Student: I have two sequences to start from.
The target, a DUF3189 family protein from a Syntrophomonadaceae bacterium, possibly one domain of it: MIILLVGTTGVHHTLVAAHLYLKKNISAGEFAHLDGYCDLSLEGSGFPIAIGCDGYGNNVYTLGLGRLVEIGNRAINGFSQIMGFDSSQLLIRELRIPGDLDIWAASKANWMPMGMGNAINRLVADRVISREFKRIKSEALRLTEQVALLQGVSDNMTGLGFKAG
The starting binder, a small helical protein: DADLVREFFDVLYDYLDENPEETRKMVKKILKALASMFKKENKEAAKEFIQIMIEASEIGANSKDPKKRKFAKAAIKELEKLLKKI

Co-folded model of the target and the binder:
């Protein structure tokens, strides 16, 4: 299964949530040192950011959709329905936090000279994510519960021989 | 199935009228994202996905609305580039 976390950006709160899901014991003081955190070159690539693989073999990605993230989430779900995909193949989670648009806007400050845009983005992101860390952790825990339920249904079907047909 | 595709694109086209450039960039990003992730899982499934999305976008490329035609033609160009990379 592919797990896709969508937000305004892929290198900030979504990345923190993905690492919390994978590592589970990241403290509020540790998030600023996560691989890929505030990497605006990675964000600018336009591709999903591969964060890692969970204990079930699911691949975890983040994707930044900008200020139209809510419309973009609906578009992804629509494309998945057109393709006939269900939650056993692709799990999409939209992650919004208060201040995520401020982080996104700060990420566009790359027009500033001498890398000042990177420093401004990190300053804004550190402040917002520190404030919202409990919310981000809660979202990672909800993802853990959802994946466990999806894997538990699959294991029950396989373990009980239900799929003998 | 074709009716579901038309209904879906009609919703996107409404947002395109309000935010045309950002909507186009967002949809391009989503298509690239889905193709990239499916390529890692199954190359033939990724090709099938891209071909289905090209066919769906051709409905919009024949729209009476010039904005829908422009959006759909841009999407087809990006999908054809992705198909070559697969």
């Amino acid at each position: 299964m592919i797990i896709l976390l969508v937000g305004t950006t892929g290198v900030h709160h979504t990345l923190v949530a993905a690492h919390l899901y994978l590592k589970k014991n990241i403290s509020a003081g540790e998030f600023a040192h996560l691989d890929g955190y505030c990497d605006l070159s990675l964000e600018g690539s336009g591709f999903p950011i591969a964060i890692g693989c969970d204990g079930y073999g699911n691949n975890v990605y983040t994707l930044g959709l900008g200020r139209l993230v809510e419309i973009g989430n609906r578009a992804i779900n629509g494309f998945s329905q057109i393709m006939g995909f269900d939650s056993s193949q692709l799990l999409i989670r939209e992650l919004r936090i208060p201040g995520d648009l401020d982080i996104w806007a700060a990420s566009k400050a790359n027009w500033m000279p001498m890398g000042m845009g990177n420093a401004i983005n990190r300053l804004v992101a550190d402040r917002v994510i520190s404030r919202e860390f409990k919310r981000i952790k809660s979202e990672a825990l909800r993802l853990t519960e959802q994946v466990a339920l999806l894997q538990g249904v699959s294991d029950n079907m396989t373990g009980l021989g239900f799929k003998a047909g | 199935d074709a009716d579901l595709v038309r209904e879906f694109f009609d919703v996107l086209y409404d947002y395109l009228d309000e935010n045309p450039e950002e909507t186009r960039k967002m949809v391009k990003k989503i298509l690239k994202a889905l193709a990239s992730m499916f390529k890692k899982e199954n190359k033939e499934a990724a090709k099938e996905f891209i071909q289905i999305m090209i066919e769906a976008s051709e409905i919009g490329a024949n729209s009476k609305d010039p904005k829908k035609r422009k959006f759909a033609k841009a999407a087809i160009k990006e999908l054809e580039k992705l198909l070559k990379k697969i």
Where do they meet?

Tutor: Mostly along the binder's helices 1 and 2, with helix 3 at the edge. On the target, one helix offers a greasy ridge, Ile71 to Met83. Beside it lie strand residues such as Ile2, Leu63 and Gly64, and a loop around Gly46 to Pro48. Charge sits at the rim, with target Glu43 at one place and target Arg67 at another. Structures and binding changes alike are computed by models, not measured at a bench.

Student: The first mutant is Glu22Asp + Lys29Arg + Ser36Thr, all on helix 2. Glu22 forms a salt bridge with target Arg67, Lys29 packs on Gly46 and hydrogen-bonds to the backbone of Gly64, and Ser36 only grazes Phe47. Would it bind the target weaker than the baseline, or stronger?

Tutor: Probably neither; the prediction is roughly equal, so the baseline stays. The new side chains can't be placed with confidence. Each substitution keeps its residue's charge or polarity, which may be why little changes.

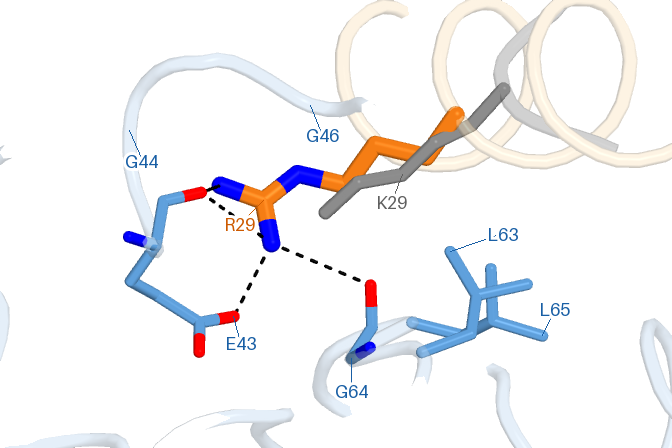
Lys29Arg beside target residues Glu43, Gly46 and Gly64, with the old side chain in gray, the new one in orange and the target in blue. The close-ups each come from a single predicted structure, whose polar contacts are dashed; the text goes by what most predictions agree on, which may be fewer bonds.

Student: Next, Met26Leu + Leu34Ala. On helix 2, Met26 packs on target Leu68, Ile71 and Gly72, and Leu34 packs on Phe79. Should this be considered a gain-of-binding variant?

Tutor: No, it is predicted to lose binding, and the baseline stays. The new contacts aren't resolved reliably. Both side chains get smaller, so the likely cost is lost greasy contact, though the two substitutions can't be separated.

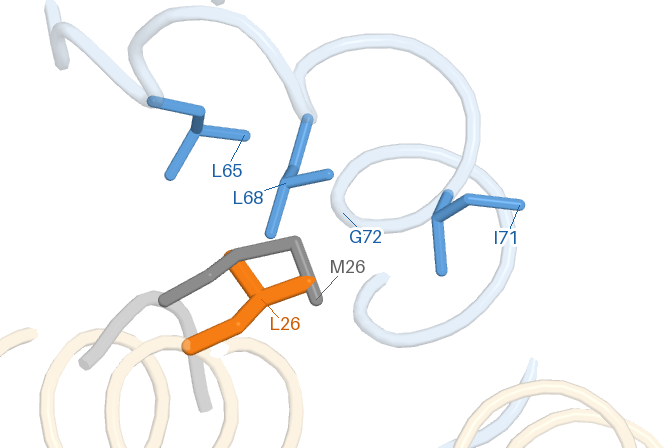
Met26Leu beside target residues Leu68, Ile71 and Gly72.

Student: Now Val11Ala + Glu41Tyr + Phe49Arg. Val11, on helix 1, hardly meets target Arg74. Glu41, on helix 2, packs on Ile2 and hydrogen-bonds to Asn59. Phe49, on helix 3, packs on Met83. If this mutant were made, would it lose grip on the target?

Tutor: No, its grip is expected to stay about the same, so the baseline is unchanged. Ala11 has no lasting contact. Tyr41 packs on Ile2 and Phe85, and its side chain hydrogen-bonds to the backbone of Ile2 and Gln89. Arg49 still packs on Met83 and hydrogen-bonds to its backbone. The new contacts plausibly make up for the old ones.

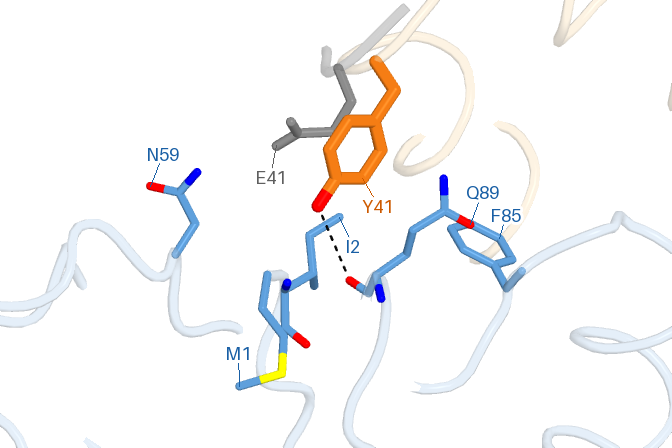
Glu41Tyr beside target residues Ile2, Asn59, Phe85 and Gln89.

Student: Then Phe8Ile + Leu34Asn + Ser36Thr. Phe8, on helix 1, packs on target Ala75, Gly78, Phe79 and Ile82. Leu34 packs on Phe79, and Ser36 has little contact. Is binding predicted to strengthen or weaken?

Tutor: To strengthen, and this mutant becomes the new baseline. Ile8 keeps Ala75, Gly78 and Phe79 but gives up Ile82. Asn34 packs on Ile76 and Phe79, and hydrogen-bonds to Ser80 and to the backbone of Ile76. Thr36 packs on Pro48. The polar Asn34 may help by making hydrogen bonds that leucine cannot, but the three came together, so none earns sole credit.

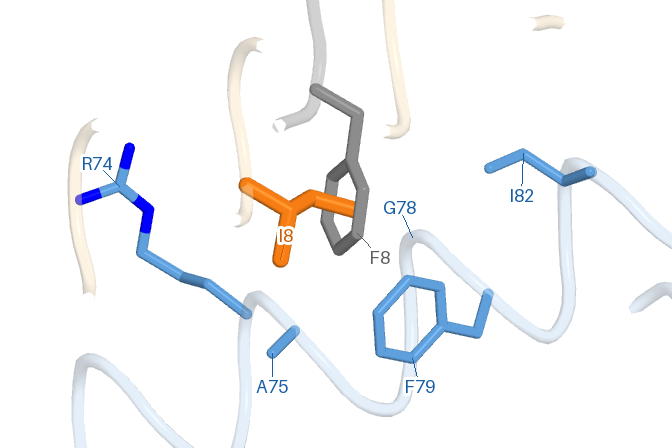
Phe8Ile beside target residues Ala75, Gly78, Phe79 and Ile82.

Student: On that baseline, Val11Ala + Lys29Glu + Glu41Arg. Val11 packs on target Ile71 and Glu41 on Phe85. Lys29 now has a salt bridge with Glu43, besides packing on Gly46 and hydrogen-bonding to the backbone of Gly64. Does this improve complementarity at the interface?

Tutor: No, binding is predicted to worsen by a large margin, and the baseline stays. None of the three new side chains has a dependable position. A likely contributor is Glu29, which puts a negative charge near the target's negative Glu43.

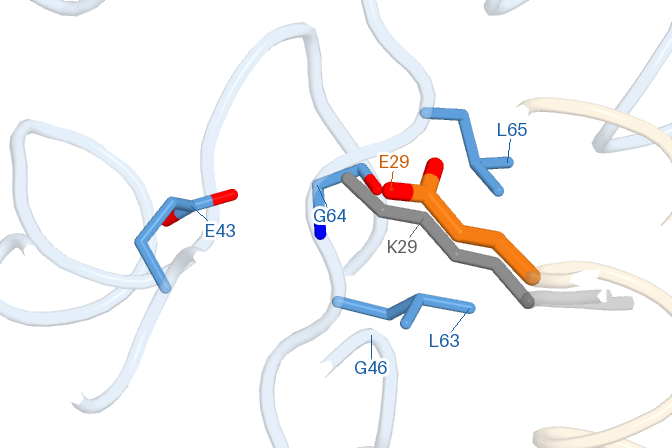
Lys29Glu beside target residues Glu43, Gly46 and Gly64.

Student: What about Glu22Leu + Met26Tyr? Glu22 packs on target Arg67 and Leu68, with a salt bridge and a backbone hydrogen bond to Arg67. Met26 packs on Leu68. Would this mutant bind weaker than the baseline, or stronger?

Tutor: Weaker, most likely, so the baseline stays. The model is unsure where the new side chains settle. Leucine has no charge to pair with Arg67, which is a reasonable suspect, but Met26Tyr may share the blame.

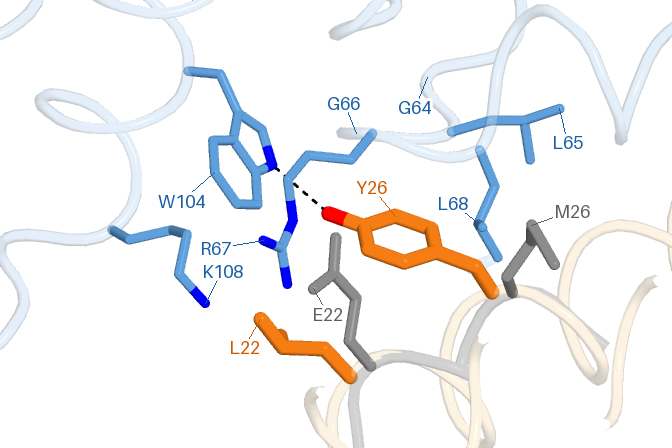
Glu22Leu and Met26Tyr beside target residues Arg67, Leu68 and Trp104.

Student: Now Lys40Glu + Lys85Asn. Lys40, on helix 2, packs on target Ile2, and Lys85, on helix 4, just brushes Phe47. Is this a gain-of-binding variant?

Tutor: No, it is predicted to lose binding heavily, and the baseline stays. The new contacts are uncertain, and the old ones look too modest to explain so large a drop. Reversing the charge at position 40 may matter, but that is only a guess.

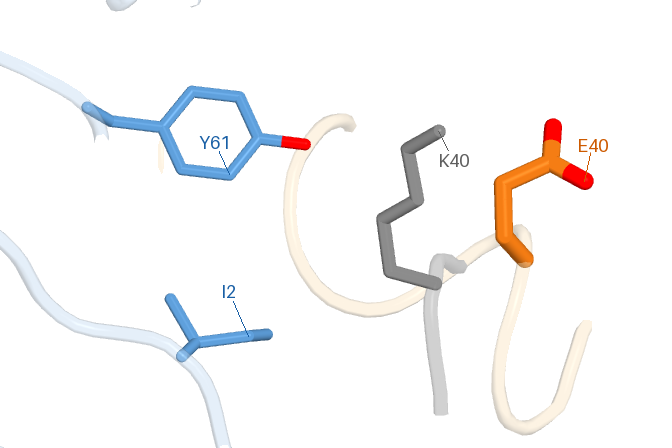
Lys40Glu beside target residues Ile2 and Tyr61.

Student: A single substitution next: Ile30Val, in the middle of helix 2. Ile30 packs on target Gly72, Ala75, Ile76 and Phe79. Would this mutant lose its grip?

Tutor: No, its grip is predicted to tighten, and by a lot. It becomes the new baseline. Val30 packs on the same four residues, while Tyr15 loses Leu68 and Lys29 loses its salt bridge with Glu43. The contacts don't explain the gain. A slightly smaller greasy side chain may simply fit better here.

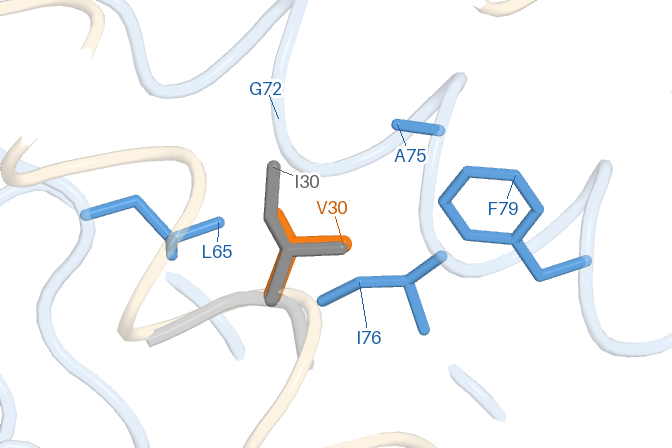
Ile30Val beside target residues Gly72, Ala75, Ile76 and Phe79.

Student: Then Arg6Leu + Thr23Ala + Asn34Leu. Arg6, on helix 1, has no steady contact, and Thr23, on helix 2, scarcely meets target Leu68. Asn34 packs on Ile76 and Phe79, and hydrogen-bonds to Ser80 and the backbone of Ile76. Is binding predicted to strengthen or weaken?

Tutor: To weaken, and strongly, so the baseline stays. The new side chains have no trustworthy placement. Leucine cannot make Asn34's side-chain hydrogen bonds, which probably contributes, although the other two substitutions are not ruled out.

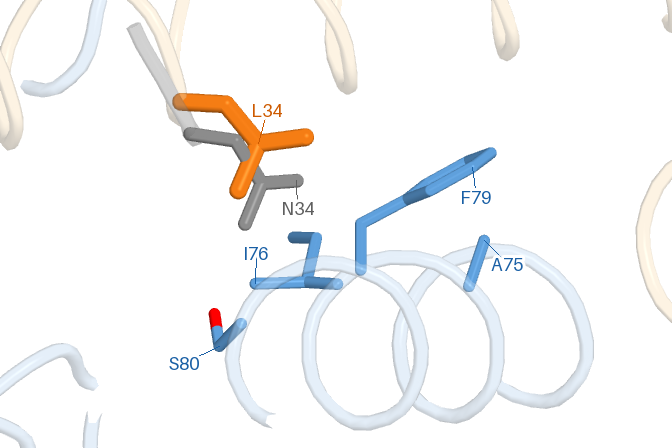
Asn34Leu beside target residues Ile76, Phe79 and Ser80.

Student: Val11Ile, alone, on helix 1. Val11 has no steady contact in this baseline. Does the substitution improve complementarity?

Tutor: No, binding is predicted to be essentially unchanged, and the baseline stays. Ile11 makes only slight contact with target Arg74, so the extra bulk seems to find little to press against.

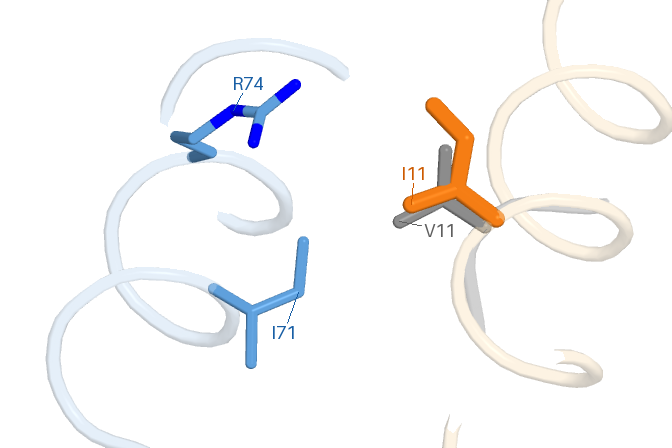
Val11Ile beside target residues Ile71 and Arg74.

Student: Next, Leu4Thr + Met26Pro + Met37Gln. Leu4, on helix 1, packs on target Ile82. Met26 packs on Leu65, Leu68 and Gly72, and Met37, further along helix 2, on Ile2, Leu4 and Leu90. Weaker than the baseline, or stronger?

Tutor: Weaker, most likely, and by a wide margin; the baseline stays. The new contacts can't be read with confidence. Proline tends to disrupt a helix, so Met26Pro is a strong suspect, but the other two also swap greasy side chains for polar ones.

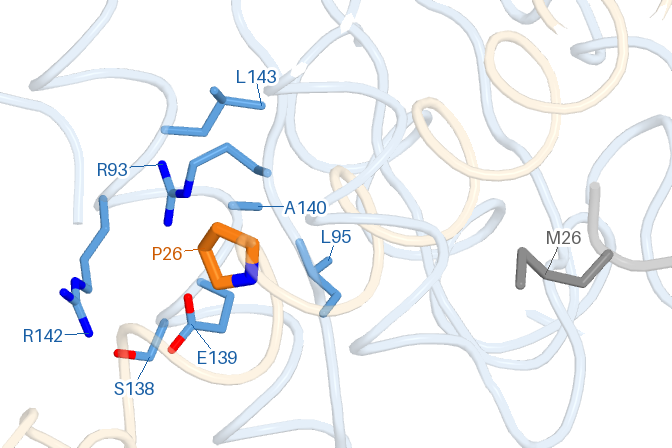
Met26Pro, laid onto the earlier design's pose, with target residues Arg93, Leu95, Glu139 and Arg142 drawn.

Student: Lys29Gln, by itself. Lys29 packs on target Gly46 and Leu65 and hydrogen-bonds to the backbone of Gly64. Is it a gain-of-binding variant?

Tutor: No, it is predicted to lose binding, so the baseline stays. Yet Gln29 keeps every one of those contacts. What it lacks is the positive charge, which probably suits a spot close to the target's Glu43.

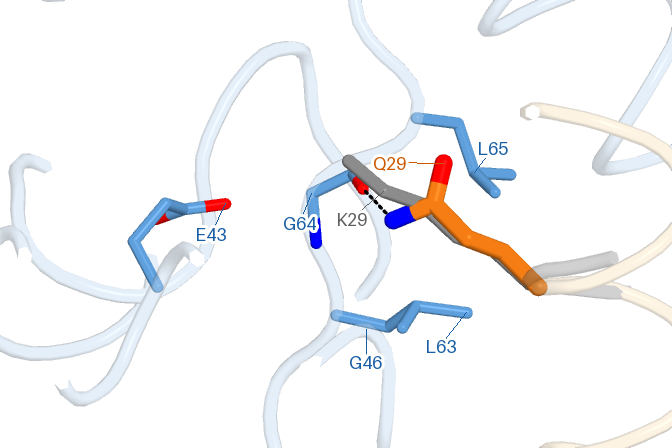
Lys29Gln beside target residues Glu43, Gly46, Gly64 and Leu65.

Student: Position 29 again, in Tyr15Glu + Lys29Arg. Tyr15, on helix 1, packs on target Ile71, and Lys29 has the contacts just described. Would this mutant lose grip on the target?

Tutor: No, its grip is expected to tighten, and it becomes the new baseline. Glu15 packs on Leu68 and Ile71. Arg29 packs on Gly46, hydrogen-bonds to the backbone of Glu43 and Gly64, and forms a salt bridge with Glu43. Nearby, Asn19 gains a hydrogen bond to Arg67 while Glu22 loses its salt bridge there. The Arg29–Glu43 charge pairing is a plausible help, but Tyr15Glu may contribute too.

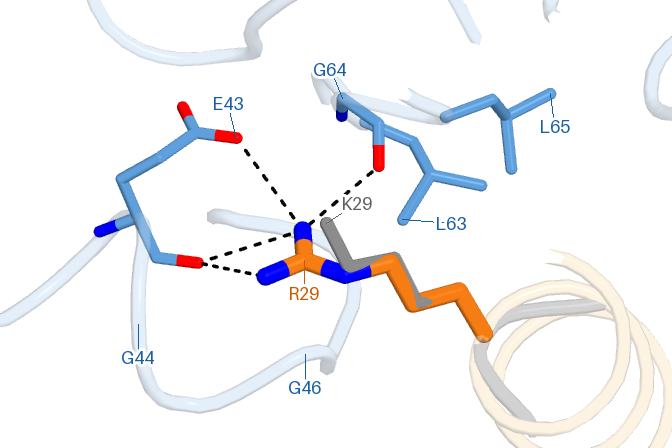
Lys29Arg beside target residues Glu43, Gly46 and Gly64.

Student: Now Asn19Tyr + Glu22Val. Asn19, in the loop between helices 1 and 2, hydrogen-bonds to target Arg67, and Glu22 packs on Arg67 and Leu68. Is binding predicted to strengthen or weaken?

Tutor: To weaken, by a large amount, and the baseline stays. Tyr19 finds no steady contact, and Val22 keeps only Leu68. Both polar partners of Arg67 are gone, which likely hurts, though the shares can't be divided.

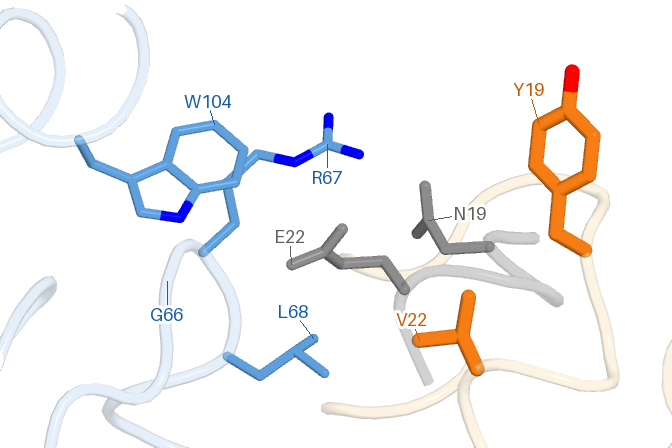
Asn19Tyr and Glu22Val beside target residues Arg67, Leu68 and Trp104.

Student: And Ile8His, alone? Ile8 packs on target Ala75, Gly78 and Phe79. Does histidine improve complementarity?

Tutor: No, binding is predicted to worsen greatly, and the baseline stays. His8 still packs on Gly78 and Phe79 but loses Ala75, and contacts from Leu4, Asn19 and Glu22 drop away too. A polar ring is probably a poor match for this greasy patch.

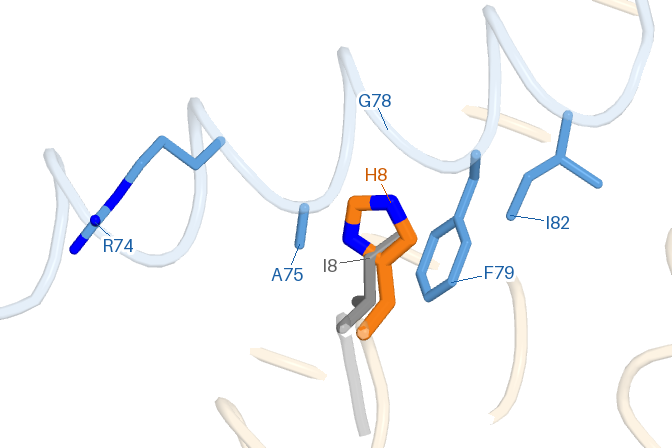
Ile8His beside target residues Ala75, Gly78, Phe79 and Ile82.

Student: So which design is the best overall?

Tutor: The Tyr15Glu + Lys29Arg mutant, which also carries Phe8Ile, Ile30Val, Leu34Asn and Ser36Thr. It is predicted to bind far better than the starting design.
The final binder: DADLVREIFDVLYDELDENPEETRKMVKRVLKANATMFKKENKEAAKEFIQIMIEASEIGANSKDPKKRKFAKAAIKELEKLLKKI

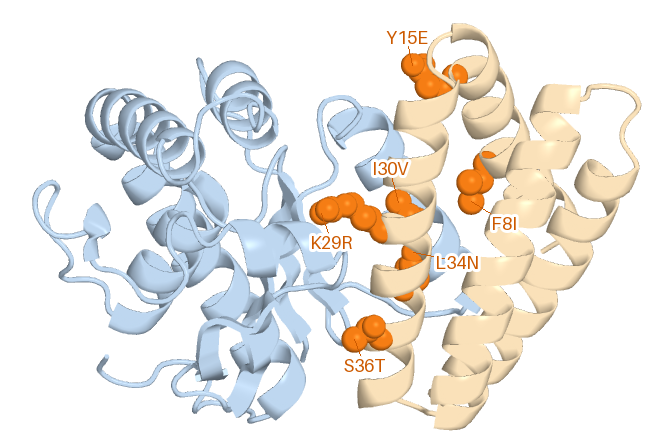
The whole final complex, target in pale blue and binder in pale orange, with the side chains that differ from the start as orange spheres.

Student: What does this target want from a binder, then?

Tutor: The predictions favor a greasy core with well-placed polar contacts around it. Against the ridge from Ile71 to Ile82, positions 8 and 30 want compact, branched greasy side chains: valine at 30 and isoleucine at 8, where histidine is costly. Position 34, by the same ridge, seems to favor asparagine over leucine or alanine, though always in combined mutants. Position 29 wants a positive charge near Glu43; losing it costs predicted binding, and arginine looks at least as good as lysine. Position 22 seems to want an acid facing Arg67, since the mutants with leucine or valine there fare worse, again in company. Methionine at 26 is best kept, and proline avoided within the helix. Position 11 matters little on its own when valine becomes isoleucine. Whether any of these designs really binds remains unknown.